# Designing a nanobody against a minor tail protein

The target is a minor tail protein, or possibly one domain of it: MSTTVIRAIGELTPPPPEPVAVQIVEVHASRIELRAGDQTISVATLFSRGPSWVVDPSIPGVPPCPAFLVTNRSEAIDALTQVGHIYVAAKTGEIK

The starting nanobody, numbered sequentially along its chain: EVQLVESGGGLVQAGGSLRLSCVASGITIRNSLLAWYRQPPGNERDWVATIYRGLTDYADSVKGRFTVSRDNAKNTLYLQMNSLEPEDTATYYCWDERHDIWGQGTLVTVSS

Here is the predicted structure of the unmutated complex.
Amino acid sequence: MSTTVIRAIGELTPPPPEPVAVQIVEVHASRIELRAGDQTISVATLFSRGPSWVVDPSIPGVPPCPAFLVTNRSEAIDALTQVGHIYVAAKTGEIK
Amino acid sequence: EVQLVESGGGLVQAGGSLRLSCVASGITIRNSLLAWYRQPPGNERDWVATIYRGLTDYADSVKGRFTVSRDNAKNTLYLQMNSLEPEDTATYYCWDERHDIWGQGTLVTVSS
């Protein structure tokens, strides 16, 4: 099971929050989830019988984003990792 | 209670058409990966078609003849089956991956 921890620390002053962490959890061979603690943020699921995976990059409490296909499991993990980066950046309130 | 209910099965002559419906209750299918499977008599359940949002895929044996679609407002999954062949005879099931539930099945019999 692979777990990726993504952390962002804002450079402008609110007091430092506890680090925002997300992880990628392989629930089983056909389903992986991006999670923050116990909350599922986004999912990827084997589409049909494979090899393609559908990635749903939607985040709870935000209007749904379009789902898309990727060609293999590794690309699904990469896609969820990118969603994780966006989620962590949004939670820290980082200023560009 | 959460359930899926298939309907639209029946006896049809080869070359004919049928439209199957799968109505969900107790859940919404809007964000679910949905699929049709079929179980021919005496055989294992085989995958037929999948739909997730606007993305679809089909088993080679039905491609070009079957069309999966859904109506989120009616909370219903459909399977349009054209150019039916005797080997399409099976019990057809719908499946919702998100909720991991199956319907009870609807029997399709295709005669010569």

All structures and changes in binding described here are computed, and none is confirmed by measurement.

## CDR1, CDR2 and the surface around target Phe47

In trial 1, tyrosine goes in place of the binder's Leu33 and threonine in place of Tyr52, and predicted binding weakens. Leu33, in CDR1, lies against target Phe47. Tyr52, in CDR2, rests on target Val54, Asp56 and Ala67 and hydrogen-bonds to that aspartate. The variant has no reliable placement on the target. Tyrosine may crowd the first site, or threonine may be too short for the second. The starting design remains the parent, the best design so far, on which the next trial builds.

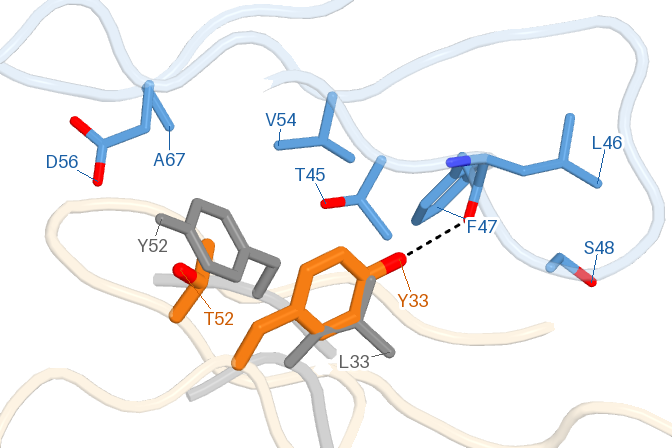
Tyrosine for Leu33 and threonine for Tyr52, with old side chains in gray, new ones in orange, and target residues including Phe47 and Asp56 in blue. Each close-up shows one of several predicted models, with close polar atoms joined by dashes; the text follows the consensus of the predictions, so the two can differ.

## CDR3 and target Arg31

If tyrosine is put in place of Glu97 and asparagine in place of His99, as in trial 2, binding is expected to weaken. Both belong to the binder's CDR3. Glu97 forms a salt bridge with target Arg31 and lies against target Thr45, whereas His99 has no steady contact. The variant's position is uncertain, but losing the charge pair is a plausible cause. Neither replacement is kept.

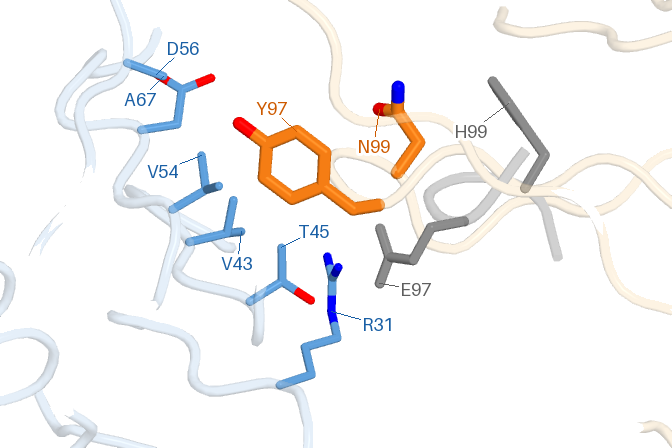
Tyrosine for Glu97 and asparagine for His99, near target Arg31 and Thr45.

## CDR2, its neighbors and the target loop at Ala67

Trial 3 brings glutamate in place of Arg53, methionine in place of Leu55 and lysine in place of Thr56, a set predicted to enhance affinity. Arg53 has a salt bridge with target Asp56 and a hydrogen bond to the backbone of target Cys65. Glu53 bonds instead to the backbone of target Ala67, keeping the packing against that residue, but sits near the like charge of target Asp56. Met55 retains leucine's contacts with target Phe47, Phe68 and Leu69 and adds Ala67. Lys56, like the threonine, only grazes target Phe47. No single replacement can be credited, and all three enter the new parent.

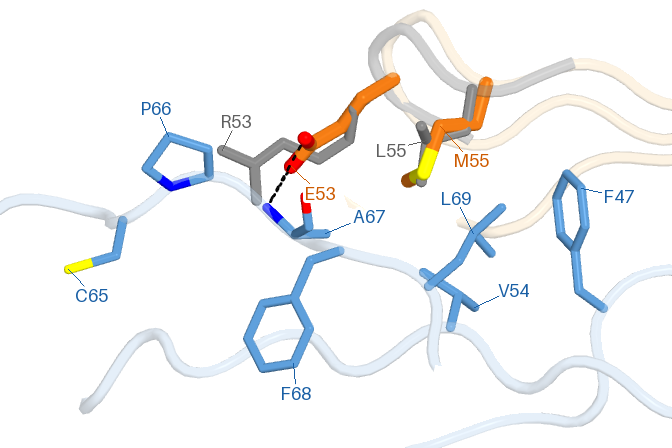
Methionine for Leu55 and glutamate for Arg53, beside target Phe47, Cys65, Ala67, Phe68 and Leu69.

With isoleucine in place of Leu33 and valine in place of Ile51, the binder of trial 4 is predicted to bind much less avidly. In this parent Leu33 touches target Thr45 and Phe47, while Ile51 makes no lasting contact. No dependable complex emerges. Branching closer to the backbone may fit poorly at 33, or the smaller valine may support CDR2 less well. The parent stands.

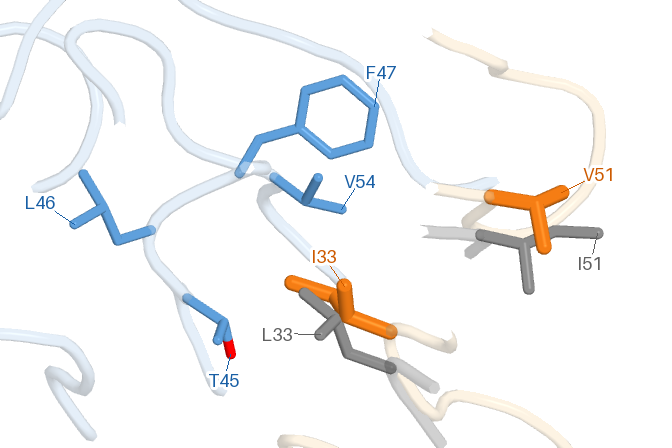
Isoleucine for Leu33 and valine for Ile51, with target Thr45 and Phe47.

In trial 5, lysine in place of Tyr52 with glutamine in place of Glu53 is predicted to benefit binding. Lys52 still lies along target Val54 and Asp56 and turns tyrosine's hydrogen bond to the aspartate into a salt bridge, though it does not reach target Ala67 here. Gln53 keeps the packing and backbone hydrogen bond at that alanine without glutamate's negative charge. Together they probably suit the acidic site better, and both are carried forward.

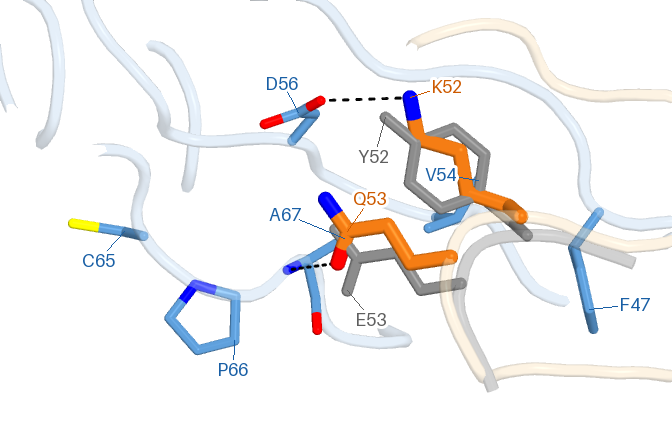
Lysine for Tyr52 and glutamine for Glu53, facing target Val54, Asp56 and Ala67.

When trial 6 applies serine in place of Thr50, tyrosine in place of Lys52 and proline in place of Glu97, modelled binding falls sharply. Thr50, in CDR2, sits against target Phe47 and Ser48, and serine lacks its methyl group. The other replacements remove the charges that pair with target Asp56 and Arg31, and proline also constrains the CDR3 backbone. The variant cannot be placed reliably, so the causes stay entangled. None is retained.

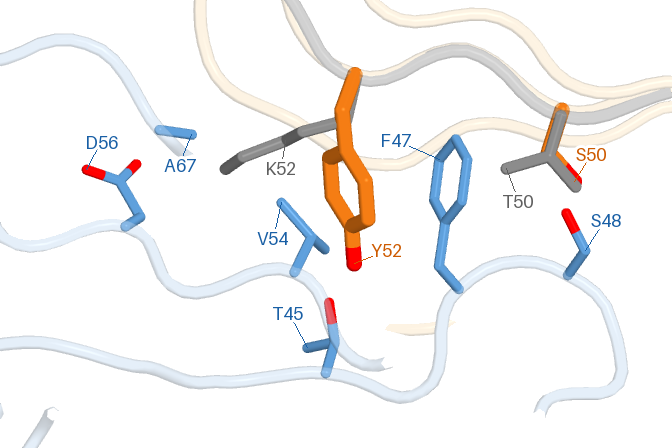
Tyrosine for Lys52 and serine for Thr50, overlaid on the parent's pose near target Phe47, Ser48 and Asp56.

When valine alone is introduced in place of Gln53, in trial 7, predicted binding is greatly weakened. No trustworthy docking is found, but here the loss belongs to one position. Arginine, glutamate and glutamine are all long and polar, and each makes a hydrogen bond to the backbone of this target loop. Short, branched valine has no side-chain group for such a bond, which may explain the result. Gln53 stays.

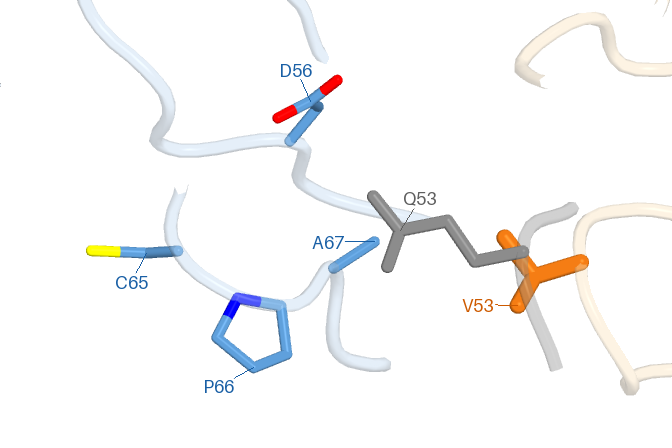
Valine for Gln53, beside target Cys65, Pro66 and Ala67.

## The target strands at Thr45 and Val54

If serine goes in place of Thr50 and glutamine in place of Glu97, as in trial 8, the prediction is for weaker binding. The binder shifts on the target, and Ser50 no longer holds target Phe47 or Ser48. Gln97 gives up the salt bridge, although its backbone hydrogen-bonds to target Arg31. It also packs against target Val43 and Thr45 and hydrogen-bonds to Thr45 and the backbone of Val54.

Nearby, the binder's Trp95 meets target Thr45, and its Arg98 gains hydrogen bonds to target Arg31 and Ile41. However, Gln53 leaves target Ala67, and the framework residue Trp47 leaves target Arg49. The new CDR3 contacts apparently do not repay these losses, and the parent is unchanged.

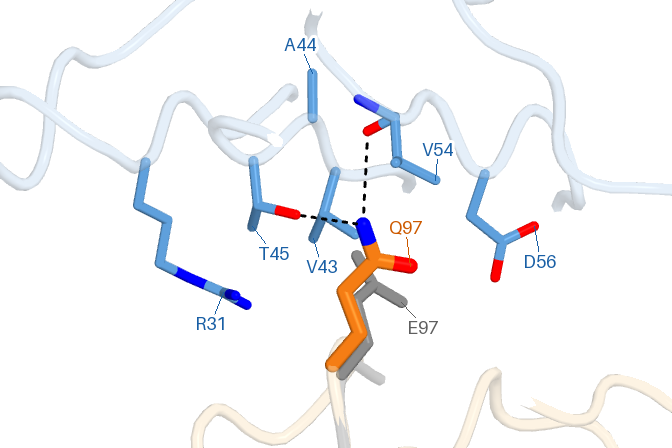
Glutamine for Glu97, with the parent overlaid on the new pose near target Arg31, Val43, Thr45 and Val54.

Trial 9 tests methionine in place of Lys52, and it is predicted to be about neutral for affinity. Met52 keeps the contact with target Val54 but loses both packing and salt bridge at target Asp56. The binder's Met55 also loses a contact it has with target Val54. The salt bridge therefore seems dispensable, perhaps because the cost of stripping water from two charges offsets much of their attraction. With no gain, Lys52 remains.

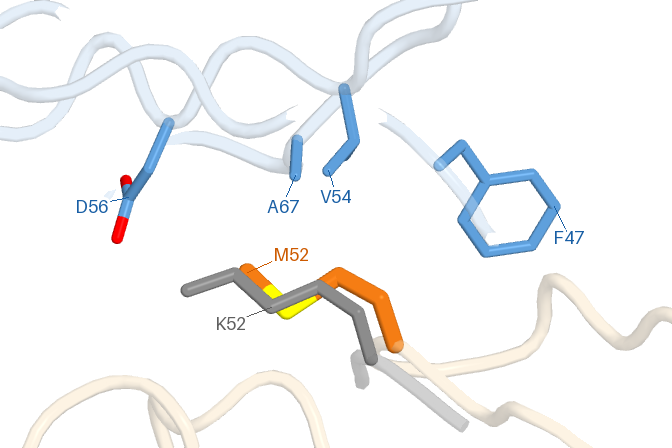
Methionine for Lys52, next to target Val54 and Asp56.

## Target Phe47, Ser48 and the rim of the site

With leucine in place of Met55, asparagine in place of Asp57 and methionine in place of Glu97, the binder of trial 10 is expected to hold the target far less avidly. Met55 covers a nonpolar patch that leucine has occupied before. Asp57, in CDR2, lies against target Phe47 and Ser48 and hydrogen-bonds to the serine, while Glu97 pairs with target Arg31. The variant finds no convincing position, and neutralizing the two acids is the likelier cause. The set is dropped.

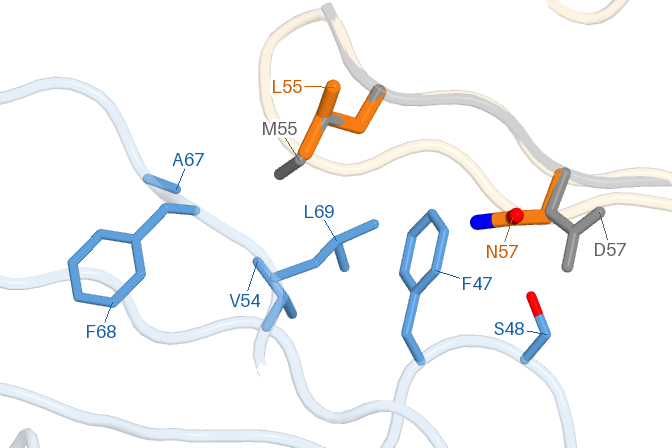
Leucine for Met55 and asparagine for Asp57, overlaid on the parent's pose by target Phe47, Ser48, Phe68 and Leu69.

In trial 11, methionine in place of Gln53 with phenylalanine in place of Lys56 is predicted to be highly detrimental to binding. Methionine has about glutamine's length but lacks the amide for bonding to the backbone of target Ala67. Phenylalanine puts a ring where lysine only skims target Phe47. The complex is too uncertain to read. The loss fits a need for polarity at 53, though the ring may share the blame, and neither is kept.

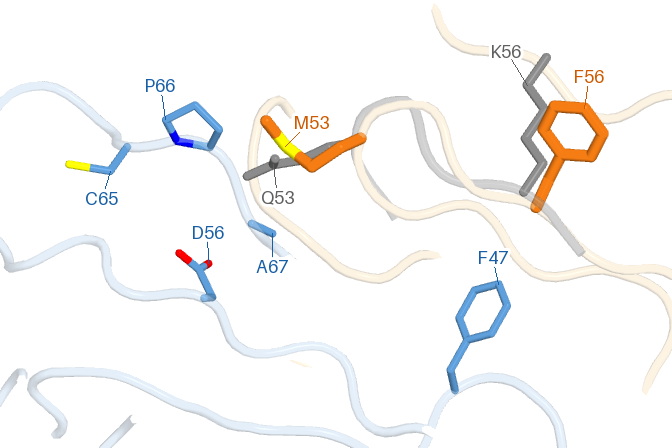
Methionine for Gln53 and phenylalanine for Lys56, near target Phe47 and Ala67.

When leucine is applied in place of Arg98, in trial 12, the computed hold on the target weakens. Either side chain at this CDR3 position only brushes target Arg31, so the contacts do not explain the loss. Arg98 stays.

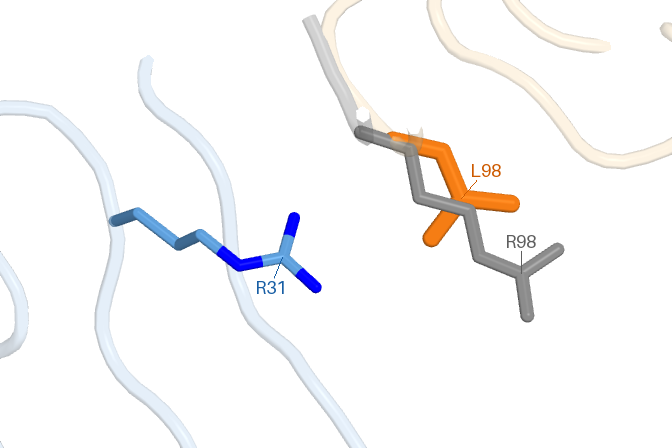
Leucine for Arg98, near target Arg31.

When trial 13 introduces proline in place of Leu33, arginine in place of Lys52 and tyrosine in place of Lys56, predicted binding drops steeply. Leu33 now rests on target Thr45, and proline could both lose that contact and distort the backbone. Arginine keeps the charge facing target Asp56 but is bulkier, and tyrosine adds a ring at the rim. With no credible arrangement to inspect, these remain possibilities. The parent holds.

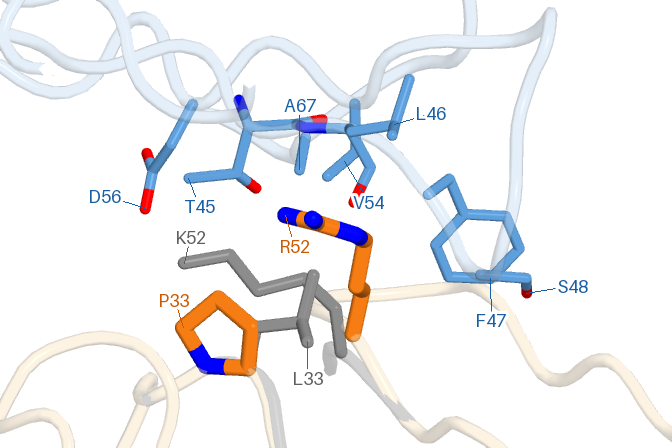
Arginine for Lys52 and proline for Leu33, overlaid on the parent's pose with target Thr45, Val54 and Asp56.

If arginine is put in place of Lys56 and tyrosine in place of Arg98, as in trial 14, binding is expected to weaken greatly. Before and after, binder position 56 hardly meets target Phe47, and position 98 hardly meets target Arg31. The contacts offer no explanation, although this trial and trial 12 both remove Arg98. Both replacements are discarded.

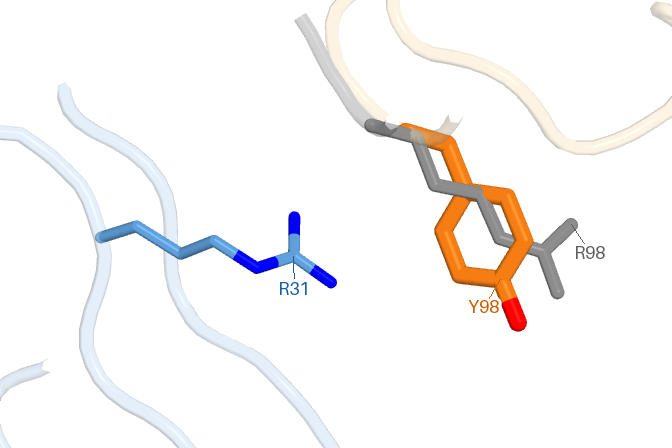
Tyrosine for Arg98, beside target Arg31.

## The patch at target Phe68 and the flanking contacts

Trial 15 puts leucine alone in place of Met55, a replacement predicted to enhance affinity. Methionine touches target Phe47, Val54, Ala67, Phe68 and Leu69, and leucine keeps only the two phenylalanines and Leu69. Being less flexible, leucine may fit this nonpolar patch at a lower cost in lost motion. The result suggests that methionine did not drive the gain in trial 3, and that leucine did not cause the loss in trial 10. Leu55 joins the parent.

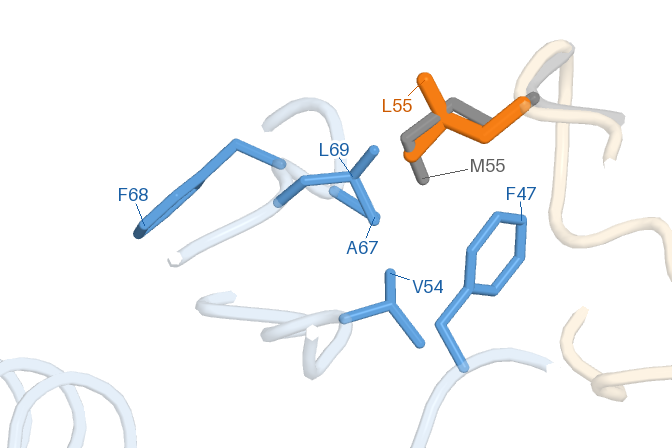
Leucine for Met55, among target Phe47, Val54, Ala67, Phe68 and Leu69.

With valine in place of Thr50 and tryptophan in place of both Lys56 and Glu97, the binder of trial 16 is predicted to bind much less avidly. Valine keeps threonine's shape beside target Phe47 and Ser48 but lacks its hydroxyl. One tryptophan adds bulk at the rim, and the other removes the acid that pairs with target Arg31. The binder's placement is unresolved, and any of the three could be responsible. None is adopted.

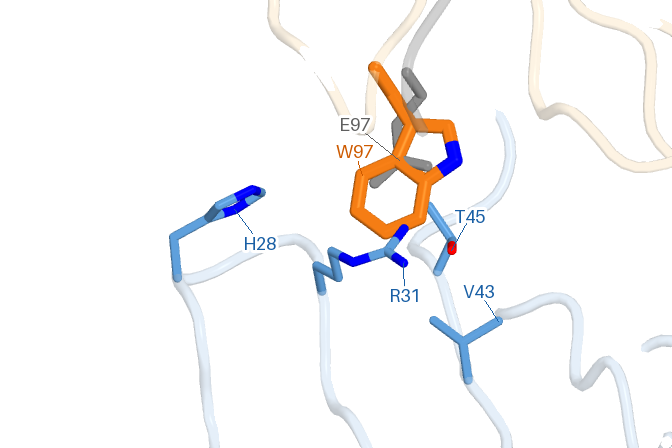
Tryptophan for Glu97, overlaid on the parent's pose near target Arg31, Val43 and Thr45.

In trial 17, proline in place of Leu33, leucine in place of Lys52 and lysine in place of Leu55 are together predicted to be strongly detrimental to binding. No secure binding mode appears. Leucine cannot pair with target Asp56, but trial 9 suggests that this alone is tolerable. Likelier causes are proline disturbing the contact with target Thr45 and lysine bringing a charge to target Phe47, Phe68 and Leu69. The parent is retained.

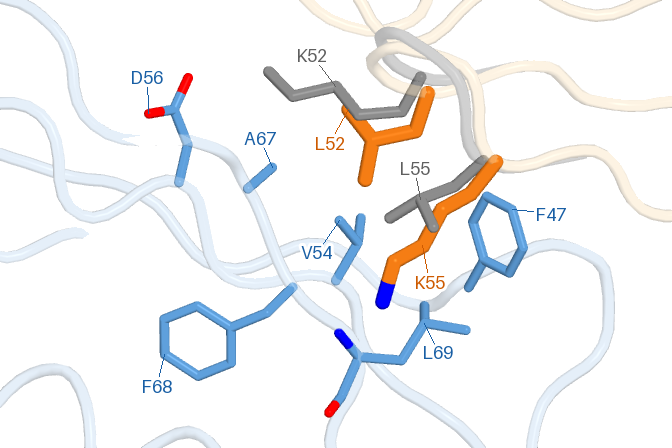
Leucine for Lys52 and lysine for Leu55, overlaid on the parent's pose with target Phe47, Asp56, Phe68 and Leu69.

## The whole interface

The best design overall comes from trial 15: EVQLVESGGGLVQAGGSLRLSCVASGITIRNSLLAWYRQPPGNERDWVATIKQGLKDYADSVKGRFTVSRDNAKNTLYLQMNSLEPEDTATYYCWDERHDIWGQGTLVTVSS

It differs from the start by lysine in place of Tyr52, glutamine in place of Arg53 and lysine in place of Thr56. Its predicted binding is far better than that of the starting design, and its modelled interface is of moderate confidence.

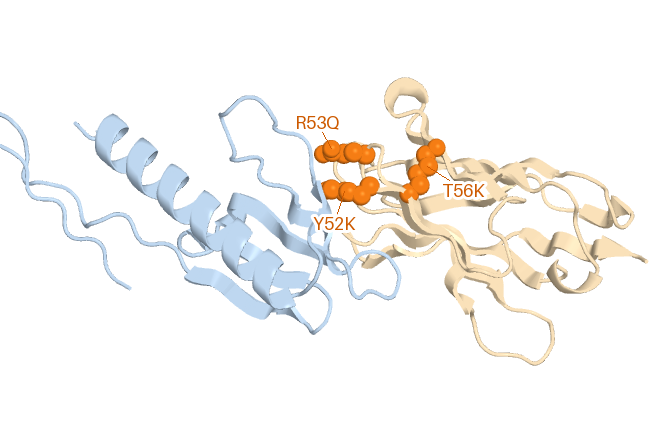
The final complex, with the target pale blue, the binder pale orange and the side chains that differ from the start as orange spheres.

The predictions favor a binder whose CDR2 does most of the work. Position 55 is best filled by leucine, against target Phe47, Phe68 and Leu69. Position 53 prefers a long polar side chain, such as glutamine, that can hydrogen-bond to the backbone of target Ala67. Position 52 suits a long side chain reaching target Val54, with lysine also pairing with target Asp56, though methionine does about as well. The binder's Thr50 and Asp57 hold target Phe47 and Ser48. On the flanks, its Trp47 covers target Ser48 and Arg49, its Leu33 meets target Thr45, and its Glu97 pairs with target Arg31.

The clearest things to avoid are valine at 53 and leucine at 98, each predicted to harm binding on its own. Replacing Leu33, Thr50, Asp57 or Glu97, putting a charge at 55, or placing an aromatic ring at 56 also fares poorly, but always alongside other replacements, so those cautions are less certain.